User: The target is an Asp23/Gls24 family envelope stress response protein from Fervidobacterium, possibly just one domain of it. The binder is an 80-residue minibinder.

Target sequence: MKFQGTCGEIEVTEKALKKIVYYALTELSDRLNVAAKNWLQKVLNVFSSEESNVVINEDEASITVDLYVAIGYGINIPETFAMLKEKIIESFKKHLALENVEVNMHVTEVK

Starting binder: SPSERVVAFRMKKEAVNNDVVMRLKKLGKKLGLRLEFSFQGDVVVVVVGRDESSSDEALRRIAEAIRKADPTAELVEVDN

Computed backbone of the complex, before any changes:
Amino acid sequence: MKFQGTCGEIEVTEKALKKIVYYALTELSDRLNVAAKNWLQKVLNVFSSEESNVVINEDEASITVDLYVAIGYGINIPETFAMLKEKIIESFKKHLALENVEVNMHVTEVK
Amino acid sequence: SPSERVVAFRMKKEAVNNDVVMRLKKLGKKLGLRLEFSFQGDVVVVVVGRDESSSDEALRRIAEAIRKADPTAELVEVDN
């Protein structure tokens, strides 16, 4: 994905985008963790060399972030989604001035 | 097992609280089904994974439970 910077156009790799997402996730580690394995990714035949717990799809003016997570037992799931979404959207706005960000939280396990 | 068989239901977000998630996952486990809850804006997409050993009755029972929680729930296509 490419952005305008102080010295012109800046290109941001998918790996860098994932790091922004992972950083936001650390602030919610008391409620959720990325899933170590995702049965749905296996069912849908996702063939990356490693299972990806963070999937980023880029469109011309927007980003969709799909997160595969395990939620702690007793944690309020809808509230956690709202917090996760806010953190990720804030991070993309702050670091990349990107405002068209959709966040999908896939709950694969409740511990 | 052939875990390729996946169906999905769209539910309103306000119909899906912790009790609903836990009840549906528990019922799914009892029926040999795997459930994933995908929170997307104002909706929740409930993805149901089944293998060849799972019966059509198991799917009907989980669909019934979903619609009991949200009568407007509808079957949706899952993108591959």

What does the site look like?

Reply: The target offers a strand around M105, H106 and V107, which the binder's second strand pairs with. One flank holds the target's W39, L40 and V43, and the other its I77, P78 and F81, with loops around Y73 and V110 nearby. All structures and binding effects here are computed, not measured. Each candidate is compared with the reference, the best design so far.

User: The binder's S38, in its second strand, hydrogen-bonds to the target's H106, and its V47, in the third, touches the target's L40. S38->Q/V47->Y would impair recognition. True?

Reply: Not true; predicted recognition stays steady. The glutamine lies against the target's N104 and H106 without the serine's hydrogen bond, and the tyrosine still meets its L40. The binder's E36 gains a hydrogen bond to H106, perhaps compensating. The starting design remains the reference.

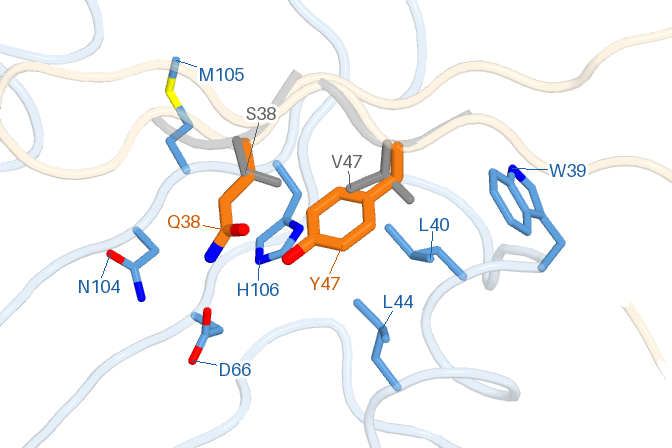
S38->Q/V47->Y near the target's L40, N104 and H106, with old side chains gray, new ones orange and target residues blue. In every panel, a dashed line is a polar contact in that particular model; the description keeps to bonds found in a majority of the models.

User: The binder's S3, in a loop, has no lasting target contact, and its F37 forms a backbone hydrogen bond with the target's V107. Would swapping in S3->V/F37->Y be an upgrade?

Reply: No, more of a wash in the predictions, and neither is kept. The valine makes no lasting contact either, and the tyrosine retains the bond, as expected for pairing through the main chain.

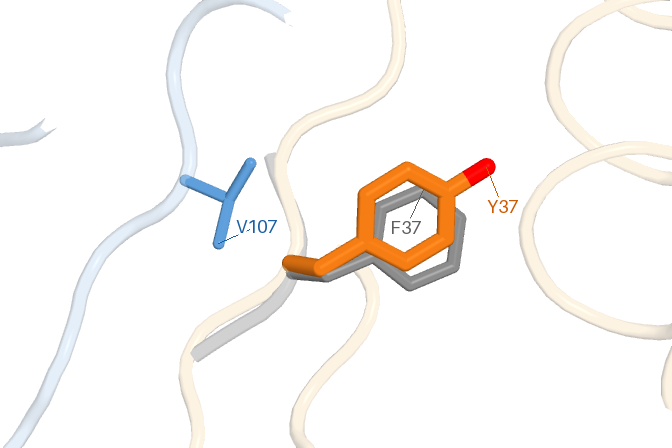
F37->Y beside the target's V107.

User: The binder's E36, in the second strand, rests against the target's W39, L40, Y68 and H106. Does E36->L confer improved recognition?

Reply: Yes, predicted recognition improves greatly, and this becomes the reference. The leucine nestles among the target's L40, L44, H106 and T108, while the binder's V47 shifts from L40 to L44. Burying a carboxylate in this largely nonpolar patch probably carries a cost that leucine avoids.

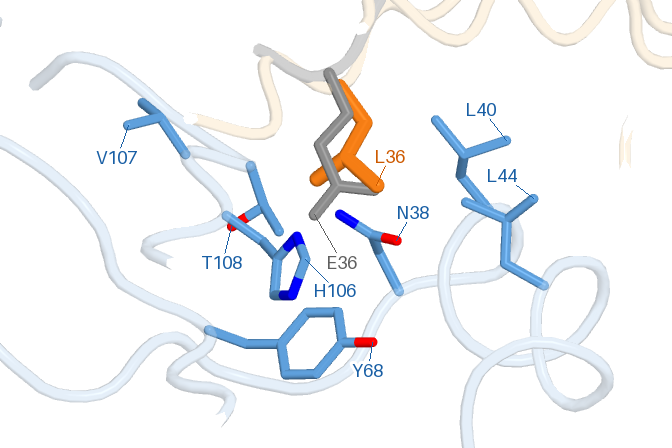
E36->L among the target's L40, L44, Y68, H106 and T108.

User: The binder's loop residue E4 touches the target's W39. Its N18, in the first helix, contacts the target's N76 and I77 and hydrogen-bonds to the backbone of I75 and I77. Does E4->K/N18->H strengthen binding?

Reply: Yes, it strengthens modelled binding, and both mutations enter the reference. The lysine has no lasting contact. The histidine lies against the target's G74 and V110 and hydrogen-bonds to the backbone of G72, G74 and K111. Bridging those loops may help, though the two mutations' effects cannot be separated.

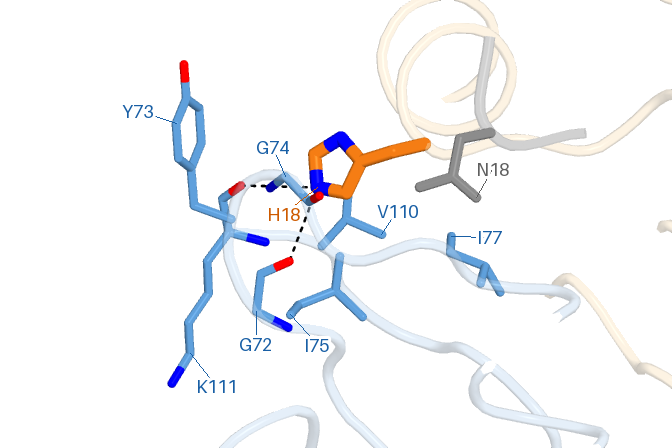
N18->H near the target's G72, G74, I75, I77, V110 and K111.

User: The binder's L36 sits against the target's L40, L44, H106 and T108. In this new background, is L36->E deleterious?

Reply: Yes, it is predicted to be deleterious, so leucine stays. The glutamate meets the target's W39, Y68, H106 and T108 but loses both leucines, supporting the idea that this spot prefers a nonpolar side chain.

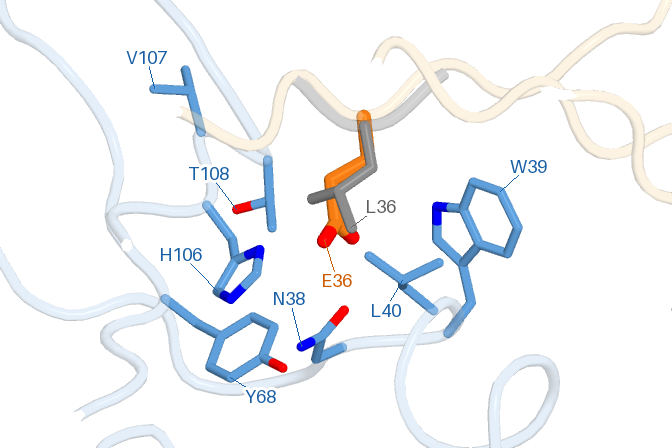
L36->E near the target's W39, L40, Y68, H106 and T108.

User: The binder's S38 hydrogen-bonds to the target's H106, and its Q40, on the same strand, touches the target's N104. S38->Y/Q40->L would impair recognition. True?

Reply: True, predicted recognition is severely impaired, and the pair is dropped. No reliable bound arrangement emerges, so there are no new contacts to interpret. A rigid tyrosine might crowd the paired strands, but either mutation could be responsible.

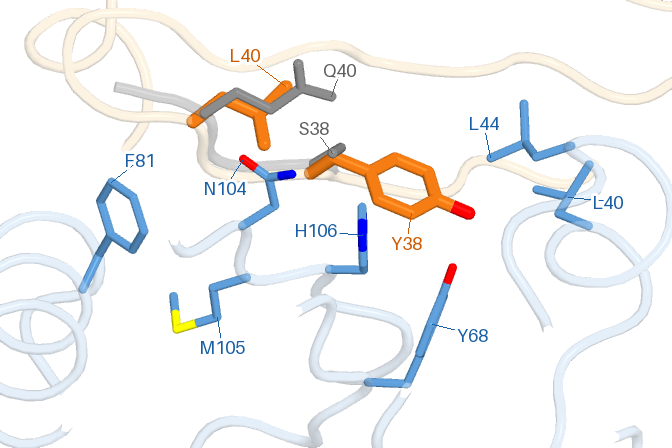
S38->Y/Q40->L laid onto the reference's pose, near the target's Y68, N104 and H106.

User: The binder's loop residue K13 touches the target's P78 and F81, close to the like charge of its K85. The binder's G49, in the third strand, only grazes the target's W39 and L40. Would swapping in K13->P/G49->F be an upgrade?

Reply: Yes, a predicted upgrade, and the new reference. The phenylalanine reaches the target's W39, L40 and V43, while the proline just brushes its P78. Covering a hydrophobic patch and removing charge repulsion could both contribute, outweighing some contacts lost by the binder's H18 and V21.

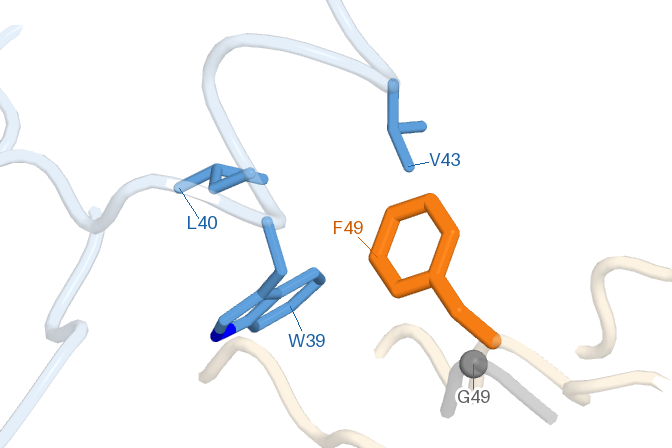
G49->F beside the target's W39, L40 and V43.

User: From there, with the binder's P13 brushing the target's P78 and its F49 covering that patch, does P13->E/F49->L confer improved recognition?

Reply: No, predicted recognition worsens, and the reference stands. The glutamate touches the target's P78, but the leucine reaches only its V43. The binder's H18 also trades its hydrogen bond to the target's K111 backbone for one to G74. Poorer coverage of the patch is a plausible cause, though losing the proline may matter too.

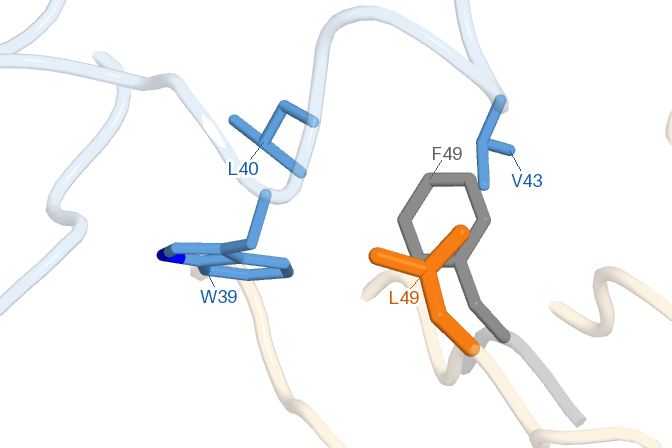
F49->L beside the target's W39, L40 and V43.

User: The binder's E14, in a loop, makes no lasting contact with the target. Does E14->G strengthen binding?

Reply: No, computed binding stays about the same, and it is not adopted. Glycine makes no lasting contact either, so this side chain seems to matter little.

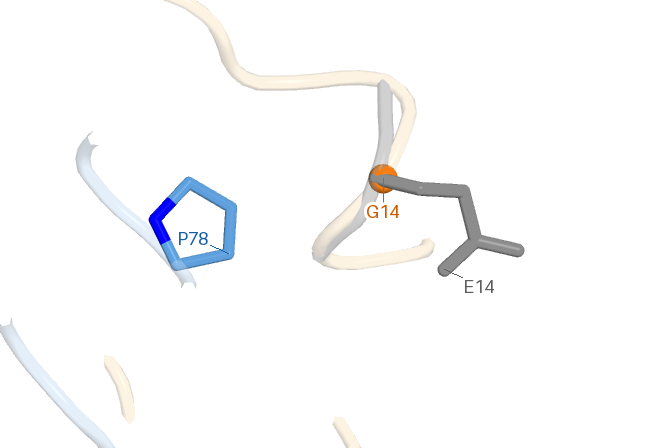
E14->G with the target's P78.

User: The binder's F39, in the second strand, sits among the target's I77, P78, F81, M105 and V107, with a backbone hydrogen bond to M105. Is F39->D deleterious?

Reply: Yes, it is predicted to be highly deleterious and is discarded. The binder no longer settles into a credible pose. Aspartate would probably leave this hydrophobic pocket unfilled while bringing a charge into it.

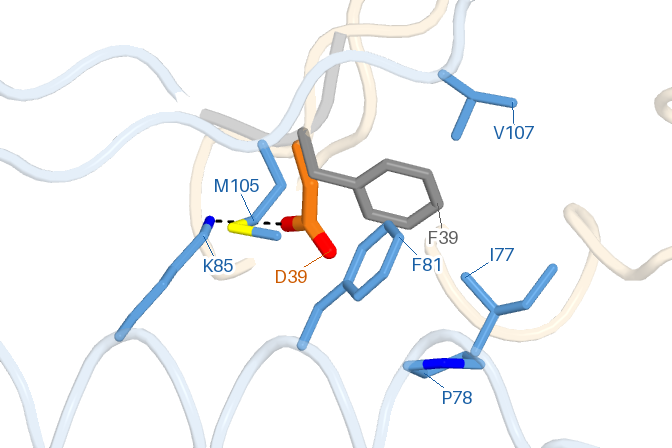
F39->D by the target's I77, P78, F81, M105 and V107.

User: The binder's R34, also in the second strand, leans on the target's W39. R34->F would impair recognition. True?

Reply: Not true; predicted recognition holds steady, and the reference is unchanged. The new ring meets the target's K42 and V43, but the binder's F49 exchanges the target's W39 and L40 for L44. Contacts seem to be redistributed with no net gain.

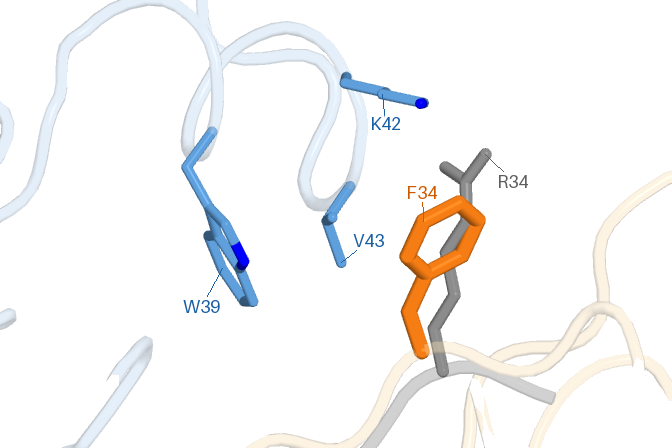
R34->F near the target's W39, K42 and V43.

User: The binder's V21, in the first helix, touches the target's V110, and its F49 covers the target's W39, L40 and V43. Would swapping in V21->F/F49->I be an upgrade?

Reply: No, a large predicted downgrade, so neither is kept. The new phenylalanine contacts the target's I77, V107, E109 and V110, but the isoleucine leaves the patch for the target's F47. The binder's H18 loses the target's V110 and K111. The bulky ring may displace the helix while the isoleucine uncovers the patch; their shares are unknown.

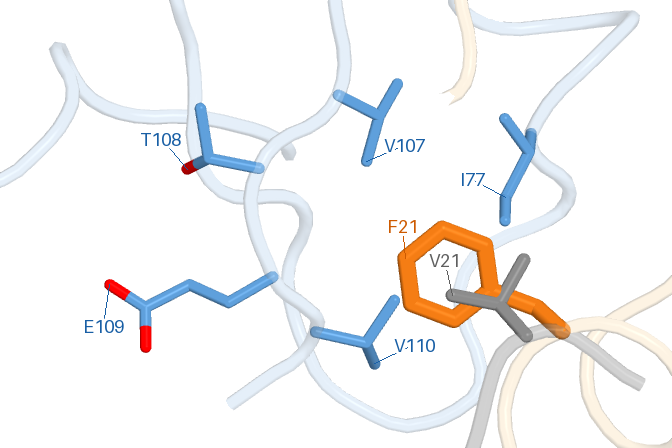
V21->F among the target's I77, V107, E109 and V110.

User: The binder's H18 touches the target's Y73 and V110 and hydrogen-bonds to its K111 backbone. The binder's F39 fills the pocket around the target's F81. Does H18->N/F39->Y confer improved recognition?

Reply: No, modelled recognition worsens, and the reference stays. The asparagine hydrogen-bonds to the target's G72 and I75 backbone and touches G74, giving up V110 and K111. The tyrosine keeps the pocket contacts except the target's P78. Either the lost loop bridge or a hydroxyl in a nonpolar pocket could explain the decline.

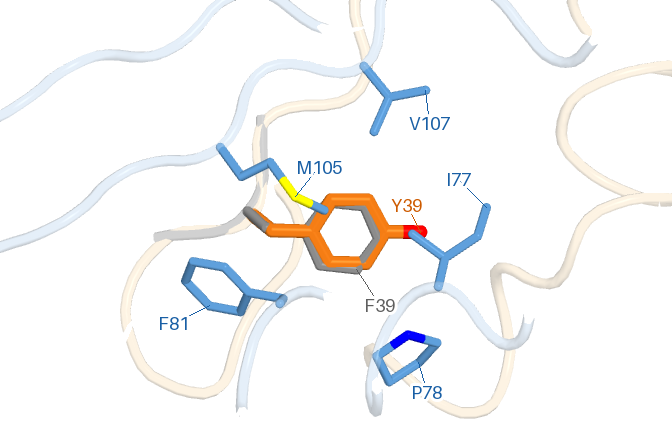
F39->Y among the target's I77, P78, F81, M105 and V107.

User: The binder's Q40 lies against the target's N104. Does Q40->F strengthen binding?

Reply: No, predicted binding stays about the same, and it is not carried forward. The ring touches the target's N104 and H106. Since a large nonpolar residue is tolerated here, the earlier S38->Y/Q40->L result may owe more to the tyrosine, although that remains an inference.

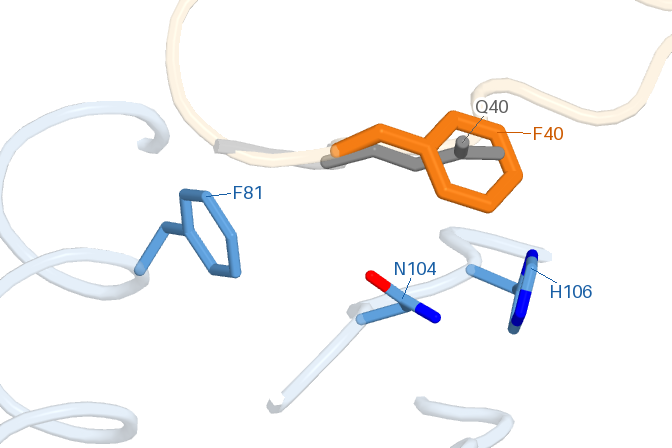
Q40->F near the target's F81, N104 and H106.

User: The binder's P13 makes only glancing contact with the target's P78. Is P13->W deleterious?

Reply: Yes, deleterious in the predictions, so proline stays. Tryptophan also just skims the target's P78, while the binder's H18 loses the target's Y73 and its V21 regains I77. These contacts explain little; proline may help by constraining the loop.

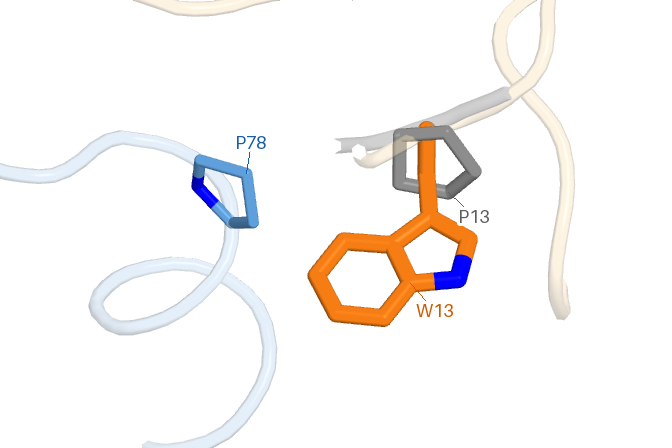
P13->W beside the target's P78.

User: The binder's H18 links the target's Y73, V110 and K111, and its loop residue G41 lightly brushes the target's F81 and K85. H18->F/G41->I would impair recognition. True?

Reply: True, predicted recognition is greatly impaired, with no dependable pose, and both are dropped. Phenylalanine cannot make histidine's side-chain hydrogen bond, and isoleucine could strain a loop suited to glycine. Neither effect is isolated.

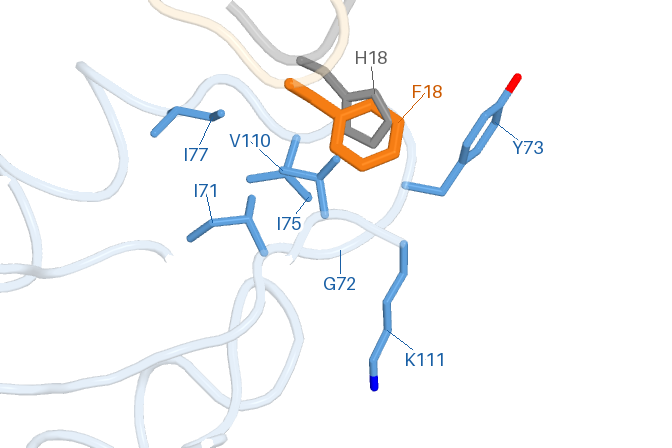
H18->F laid onto the reference's pose, near the target's Y73, V110 and K111.

User: Which design comes out best overall?

Reply: The one carrying E4->K/K13->P/N18->H/E36->L/G49->F. It is predicted to bind far better than the start, with a confidently modelled interface.

Final binder: SPSKRVVAFRMKPEAVNHDVVMRLKKLGKKLGLRLLFSFQGDVVVVVVFRDESSSDEALRRIAEAIRKADPTAELVEVDN

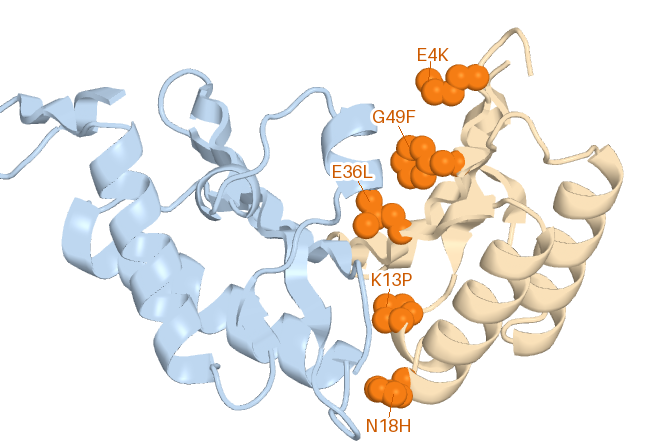
The whole final complex, with the target pale blue, the binder pale orange and side chains that differ from the start as orange spheres.

User: What does this target want from a binder?

Reply: The predictions favor a strand paired with the target's M105 and V107, with hydrophobic side chains on both flanks. The clearest preferences are phenylalanine at binder position 39, in the pocket around the target's F81, and leucine at 36, against the target's L40 and H106. Acidic residues fare badly at both.

They also favor phenylalanine at binder position 49, over the target's W39, L40 and V43, and histidine at 18, hydrogen-bonding to the target's K111 backbone, though both are seen changing only alongside other mutations. Proline at 13 does better than tryptophan.

Bulky replacements at binder positions 21, 38 and 41 deserve caution, since each appears in a pair with a large predicted loss. Positions 14, 34 and 40 tolerate the single mutations tried, but extra aromatic surface at 34 or 40 brings no predicted gain.